Student: The target is a gamma carbonic anhydrase family protein: MIYSFEQNSPDTSKMAFIAPSASIIGKVYVGAYTSVWFNATVRGDFSSITIGDYSNIQDNCVIHVSKDLPVTIGSNVSVGHAAIVHSATIGNNCIIGMGSIILDGSSIGDNCIVAAGSVVPPGKTFPAGHMIMGTPAKATRKLTEQEIEHIQKNAHAYYDLAVRSKLEFSPID

The starting antibody Fv, numbered sequentially along each chain, is: VH: QVQLLQSGAELVRPGSSVKISCKASGYTFTLYYMHWVKQRPGQGLEWIGQIYPYHGVTHYNGNFRDKATLTADKSSSTAYMHLSSLTSEDSAVYFCARFEFIGTDNTYWGQGTLVTVSA VL: DIQMTQSPASLSVSVGETVTITCRASENIRGNLIWYQQKQGKSPQLLVYAADELEDGVPSRFSGSGSGTQYSLKINSLQSEDFGSYYCQHITFASATFGAGTKLEIK

Here is the predicted structure of the unmutated complex.
């Protein structure tokens, strides 16, 4: 469901797929071919949320903002199931692992993988091209070119699935 | 090592078109945006647009939407910019460049291509 | 669209002086700002990324600072090789906007 809040309505006109149980609220700007999946909440009330092209916000994700601290998520980003992105900046071509928590003021460079279940502390900045893992998360190594290519292919696979889901999804009842 | 090699200088007439190339080497062409930048003699840098070679999506500076068309050939690792309806205002050096969205030291520029539009 | 307002447009200064160039964004860009140096006839060279991170090989007399909408490049004890043009840049997933530039001339 898509909601306006305080006369700010989400711009979702270019999206590939929005699951019926997803909630997208307020100051939200989404690029072309991006998808938002079941029970995900993208709530731009205290500040704005901008998401690039060919990105996917998977099931049960929470994307939210503090006052004056927006979320920016780049293109070709996969935000894994039940991840939380709160007032953070994520570069292009990243995987945000399922169940991870990305906290206020943190910055994830382009071409990164945040491992499943990691907690990125407030204000922590990570350069491009790294594996990021732990509680608290640290950059543990550089990614190989094959790993960076995998991130891109994963995002594209979700785009293909989004197109099919828009056409093939039918409620039974 | 990353290298962006652009096609040679062009001398063209008003009203015609030109296509300049940027061949990438030293990295996987499809993983990064390719950008194009204009610089008129003695003037500043002006961003023209970008293309993501993997899926071909483009974004343009509004001032160039009716002037420039960006394409990419994945098999040759080459980006192209087509400039149409040339005028003297289009006489400039044109750069291709690789930038990253979240700032890093992974920034690379081509050597530039001089385009001269004269009657 | 985010606009970048760079000032001054030009400076005429002597070797040994300290110079500050400013760049103002039309909205909060959260430190995502890049500085370049360009010598005449050459491609731009990266000086600073992420507002305050100095590129490897760039002399320590250069420094970047700022937050929100206001950013600066400072050159302490200017050297003869520092004359040229300087540009700020902001990159998004869909744009790569430059400031108008600052020409730094010897005098």
């Amino acid at each position: 469901m898509i909601y306006s809040f305080e006369q700010n309505s989400p711009d979702t006109s270019k999206m590939a797929f929005i699951a019926p149980s997803a909630s997208i609220i307020g100051k939200v700007y989404v690029g072309a071919y991006t998808s938002v999946w079941f029970n995900a909440t993208v709530r731009g009330d205290f500040s704005s949320i901008t998401i690039g092209d060919y990105s996917n916000i998977q099931d049960n994700c929470v994307i939210h903002v503090s006052k004056d601290l927006p979320v920016t998520i780049g293109s070709n980003v996969s935000v894994g199931h039940a991840a939380i992105v709160h007032s953070a900046t994520i570069g292009n071509n990243c995987i945000i692992g399922m169940g991870s928590i990305i906290l206020d003021g943190s910055s994830i460079g382009d071409n990164c993988i945040v491992a499943a279940g990691s907690v990125v502390p407030p204000g922590k900045t990570f350069p491009a091209g790294h594996m990021i893992m732990g509680t608290p998360a640290k950059a543990t190594r550089k990614l190989t070119e094959q790993e960076i290519e995998h991130i891109q292919k994963n995002a594209h696979a979700y785009y293909d699935l989004a197109v099919r889901s828009k056409l093939e999804f039918s409620p039974i009842d | 090592q990353v290298q962006l090699l652009q096609s040679g200088a062009e001398l063209v007439r008003p009203g015609s078109s030109v296509k300049i190339s940027c061949k990438a080497s030293g990295y996987t062409f499809t993983l990064y945006y390719m950008h194009w930048v204009k610089q008129r003699p003695g003037q500043g840098l002006e961003w023209i647009g970008q293309i993501y070679p993997y899926h071909g999506v483009t974004h343009y500076n509004g001032n160039f939407r009716d002037k420039a068309t960006l394409t990419a050939d994945k098999s040759s690792s080459t980006a192209y910019m087509h400039l149409s309806s040339l005028t003297s205002e289009d006489s400039a050096v044109y750069f291709c460049a690789r930038f990253e969205f979240i700032g890093t030291d992974n920034t690379y520029w081509g050597q530039g291509t001089l385009v001269t539009v004269s009657a | 669209d985010i606009q970048m307002t760079q000032s001054p447009a030009s400076l005429s200064v002597s070797v040994g002086e300290t110079v500050t160039i400013t760049c103002r964004a039309s909205e909060n860009i959260r430190g995502n700002l890049i500085w370049y140096q360009q010598k005449q006839g050459k491609s731009p060279q990266l000086l600073v990324y992420a507002a305050d991170e100095l590129e490897d090989g760039v002399p320590s007399r250069f420094s970047g600072s700022g937050s929100g909408t206001q950013y600066s490049l400072k050159i302490n004890s200017l050297q003869s090789e520092d004359f040229g043009s300087y540009y700020c840049q902001h990159i998004t997933f869909a744009s790569a906007t430059f400031g108008a530039g600052t020409k730094l001339e010897i005098k």

Every structure and outcome here is a computational prediction, with no assay behind it.

What do heavy F101Y and I102V do to the starting template?

Tutor: Predicted affinity is about unchanged, so the template stays. In CDR-H3, heavy Y101 loses contact with target T72 and G74, while heavy V102 keeps isoleucine's packing and adds a backbone hydrogen bond to target D110. These effects may cancel.

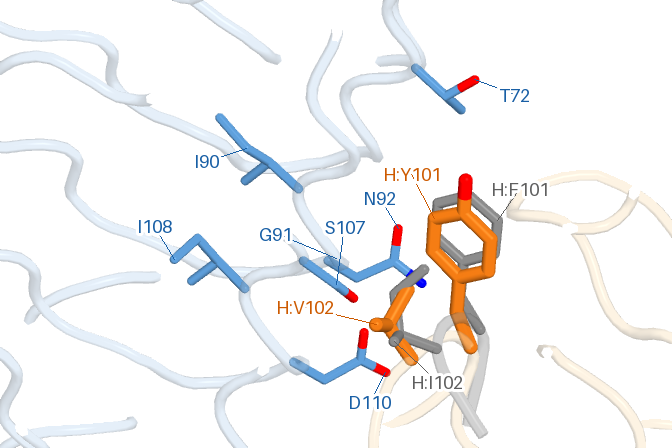
Heavy F101Y and I102V near target G91 and D110, with old side chains gray, new ones orange and target residues blue. In every panel, a dashed line is a polar contact in that particular model; the discussion ignores those that don't recur across predictions.

Student: What about heavy Y27R and T104A?

Tutor: The pair underperforms in silico. Heavy R27 forms a salt bridge with target E145, which tyrosine only grazes, but heavy T28 loses its hydrogen bonds there. Heavy A104 also gives up threonine's contact with target A128. The new charge apparently cannot compensate.

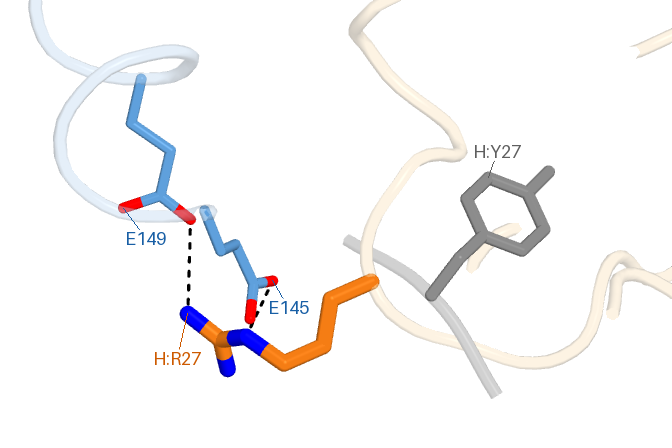
Heavy Y27R with target E145 and E149.

Student: And heavy Y52F with Y54L, in CDR-H2?

Tutor: Predicted affinity decreases. Lacking a hydroxyl, heavy F52 still rests against target N76 but loses the hydrogen bond to target Q152. Heavy L54 reaches that glutamine but, unlike tyrosine, misses target H156. Either loss could matter.

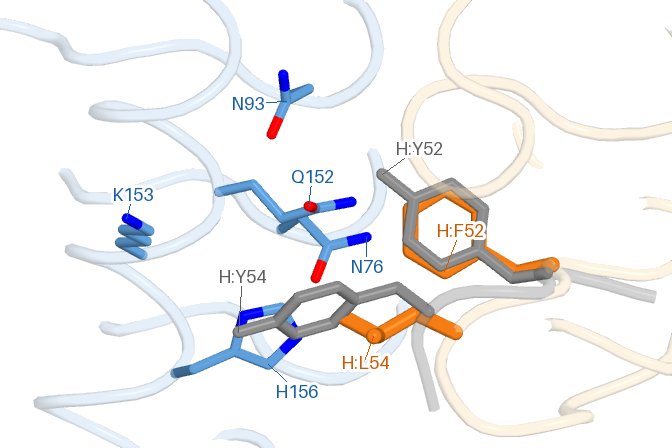
Heavy Y52F and Y54L with target N76, Q152 and H156.

Student: How do heavy Y33N and light F93W fare?

Tutor: They outperform the template in silico, and this design replaces it. Heavy N33 gives up tyrosine's hydrogen bond to target S75 and only brushes target N92. Light W93 covers target T50, G52 and G74, as phenylalanine does. Glycines leave room for a broad ring, but the contacts do not explain the gain.

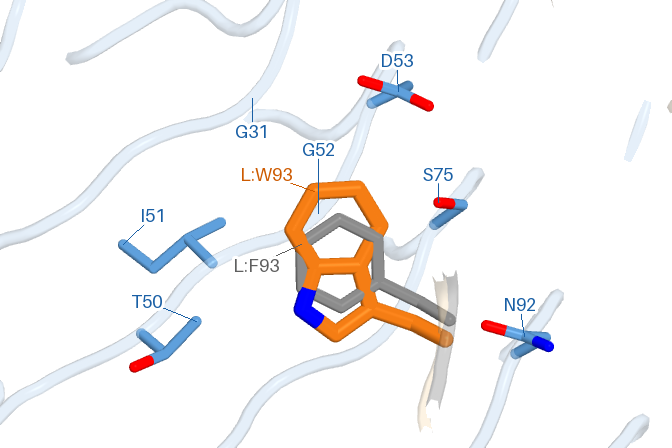
Light F93W with target T50 and G52.

Student: What happens with heavy Y54N, H55A and F101H?

Tutor: The result is a poorer predicted binder. Heavy N54 hydrogen-bonds to target Q152 but no longer reaches H156, and heavy A55 loses histidine's bond to target N76. Heavy H101 adds a bond to target D110, yet keeps only G91 among its packing partners. Polar bonds may be a poor trade for broad aromatic contact.

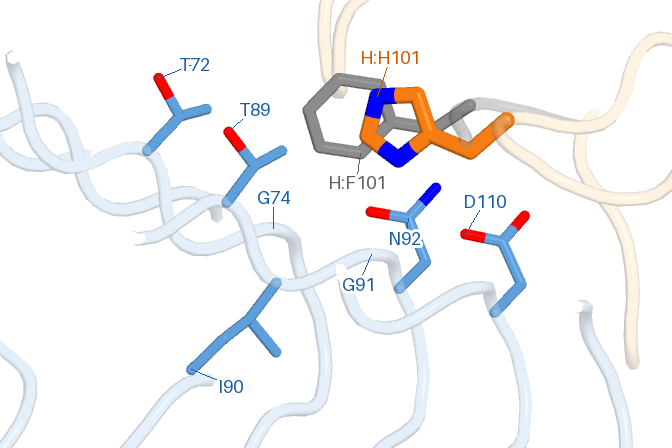
Heavy F101H with target G91 and D110.

Student: Suppose the mutations are heavy L31W and I102F.

Tutor: Predicted affinity decreases sharply. Heavy W31 loses leucine's contact with target I148, and nearby heavy T28 no longer bonds to target E145. Heavy F102 leaves target T89, G91, G109 and D110 for T125. The larger rings may not fit these sites.

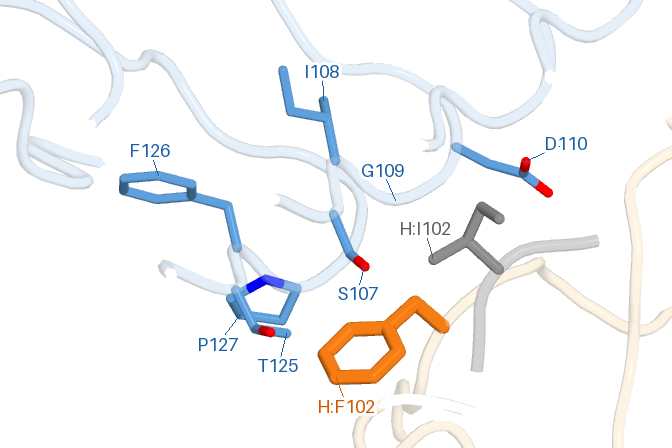
Heavy I102F with target G109, D110 and T125.

Student: What of heavy H55S, V57M and I102V?

Tutor: This is a better predicted binder and becomes the template. Heavy S55 stays against target Y54 but drops the bond to N76. The longer, flexible heavy M57 adds target D53 to valine's contacts with target Y33 and Y54. Heavy V102 now sits against target G109 and P127, and heavy Y32 gains a hydrogen bond to target E145. No single mutation can take the credit.

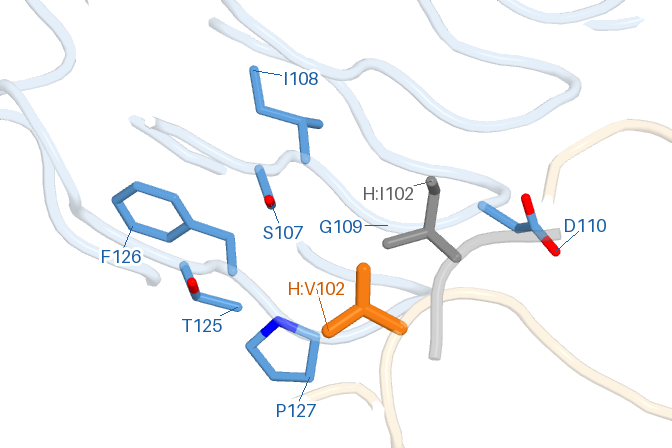
Heavy I102V with target G109 and P127.

Student: How does heavy F101Y do alongside light W93L?

Tutor: That trial underperforms in silico. Heavy Y101 keeps its backbone bonds to target D110 and adds a hydrogen bond to target S107. Light L93, however, leaves target T50, G52 and G74 and loses a backbone bond to N92, shifting toward T89 and G91. Since heavy F101Y appears in an earlier neutral pair, losing tryptophan is the likelier cause.

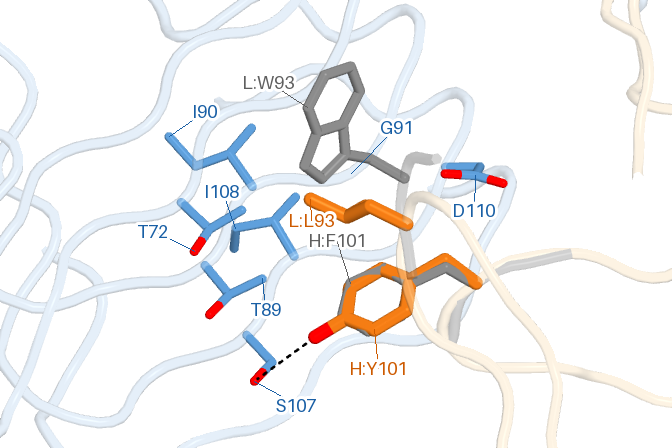
Heavy F101Y and light W93L with target T89, G91, S107 and D110.

Student: And heavy Y54K with S55P?

Tutor: Predicted affinity decreases. Heavy K54 only skims target Q152 and H156, where tyrosine's flat ring lies against both. Heavy P55 retains contact with target Y54, but heavy Y52 loses its bond to target Q152. Proline may constrain the loop unfavorably.

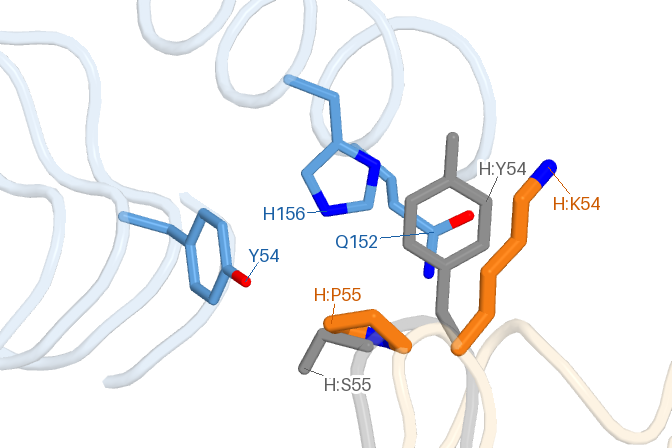
Heavy Y54K and S55P with target Y54, Q152 and H156.

Student: What comes of heavy Y54H and F101I?

Tutor: They make a far poorer predicted binder. The complex is too uncertain for its contacts to be read. The mutations replace the tyrosine facing target H156 and the phenylalanine over target T89, G91 and G109, so two supports may weaken at once.

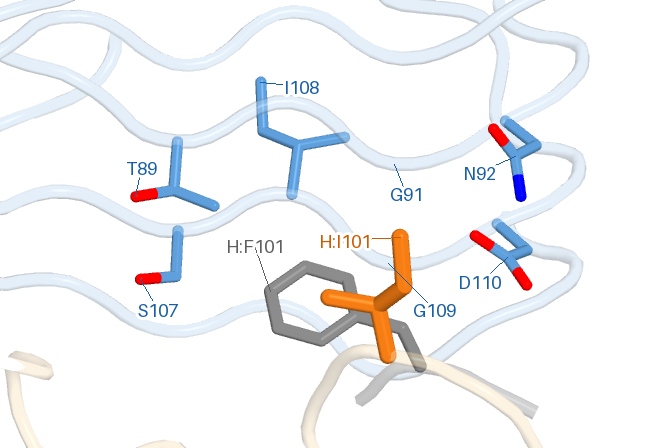
Heavy F101I with target T89, G91 and G109.

Student: How about heavy M57F, heavy V102I and light W93F?

Tutor: This combination underperforms badly in silico. Heavy F57 adds target A32, and heavy I102 touches more of the target than valine does. Light F93 loses target T72 and the backbone bond to N92, while heavy L31 and Y32 lose target I148 and E145, respectively. The added contacts may come at the expense of fit elsewhere.

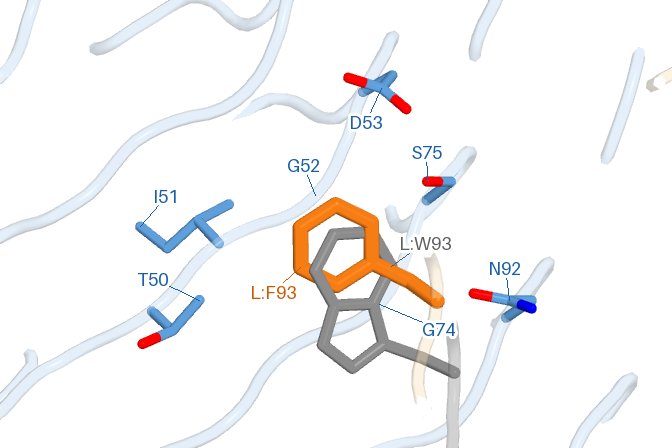
Light W93F with target T50, G52 and N92.

Student: What do heavy T30E, Y52E and G103I change?

Tutor: Predicted affinity decreases steeply. Heavy E30 keeps its backbone bond to target Q152 but brings a negative charge near target E149, probably causing repulsion. Heavy E52 trades tyrosine's packing and its bond to target Q152 for a bond to target N76. Heavy I103 reaches target T125, where glycine has no lasting contact.

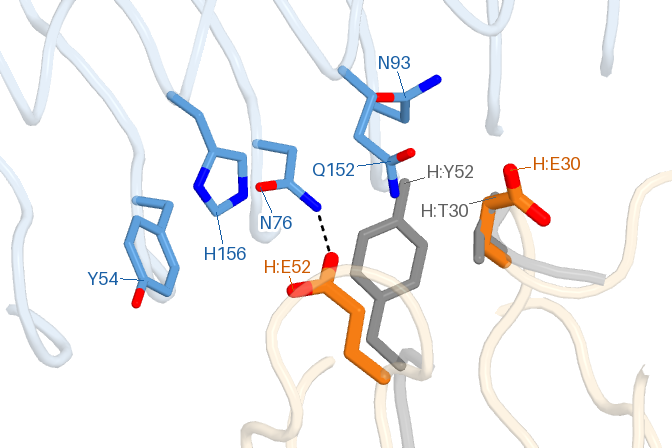
Heavy Y52E and T30E with target N76 and Q152.

Student: And heavy N33H, H59Y and G103V?

Tutor: The design performs about the same in silico, so the template stays. Heavy H33 sits more firmly against target N92, heavy Y59 preserves histidine's hydrogen bond to target D53, and heavy V103, like glycine, makes no lasting contact. These positions seem to allow some variation.

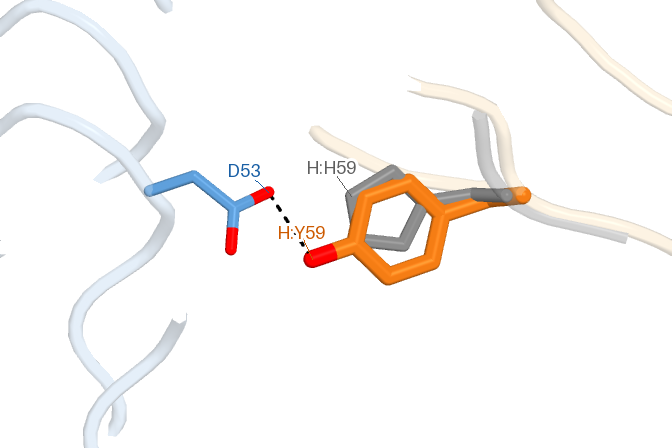
Heavy H59Y with target D53.

Student: What about heavy Y27F, T28L and Y52L?

Tutor: They give a poorer predicted binder. Heavy F27 grazes target E145 just as tyrosine does, but heavy L28 replaces threonine's hydrogen bonds to that carboxylate with nonpolar contact. Heavy L52 loses the bond to target Q152 and hardly reaches N76. Both lost hydroxyls plausibly matter.

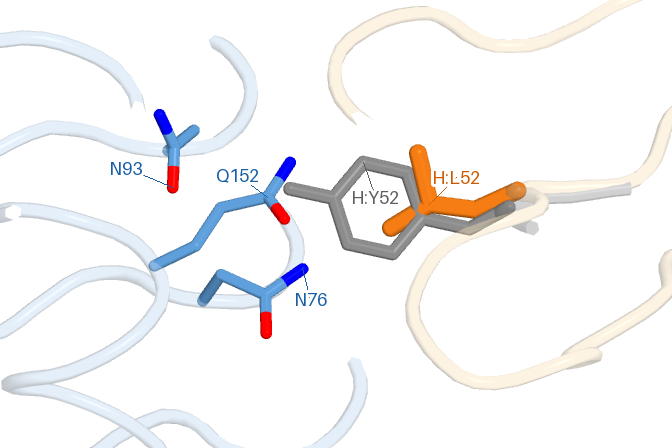
Heavy Y52L with target N76 and Q152.

Student: Which design is best overall?

Tutor: The template carrying heavy Y33N, H55S, V57M and I102V with light F93W. It is a far better predicted binder than the start, with a confidently modelled interface: VH: QVQLLQSGAELVRPGSSVKISCKASGYTFTLYNMHWVKQRPGQGLEWIGQIYPYSGMTHYNGNFRDKATLTADKSSSTAYMHLSSLTSEDSAVYFCARFEFVGTDNTYWGQGTLVTVSA VL: DIQMTQSPASLSVSVGETVTITCRASENIRGNLIWYQQKQGKSPQLLVYAADELEDGVPSRFSGSGSGTQYSLKINSLQSEDFGSYYCQHITWASATFGAGTKLEIK

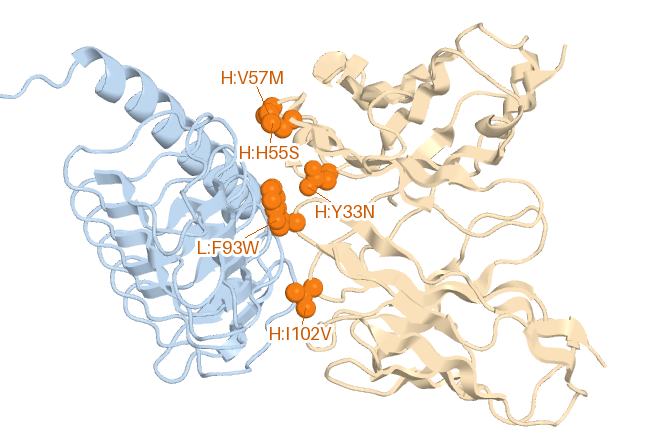
The final complex, with the target pale blue, the binder pale orange and side chains that differ from the start as orange spheres.

Student: So what does this target want from a binder?

Tutor: Along the target helix, the predictions favor hydrogen-bond donors at heavy T28 and Y32 for target E145, and leucine at heavy 31 against target I148. They favor tyrosines at heavy 52 and 54, one bonding to target Q152 and the other lying against H156.

Over the target's glycine-rich surface, they favor tryptophan at light 93 and phenylalanine, or perhaps tyrosine, at heavy 101, whose backbone bonds to target D110. Compact heavy V102 suits target G109 and P127, flexible heavy M57 suits target Y33 and Y54, and a donor at heavy 59 suits target D53.

They disfavor negative charge near target E149, bulky rings at heavy 31 and 102, and replacing either CDR-H2 tyrosine. Because every trial combines mutations, each single-position preference remains an inference.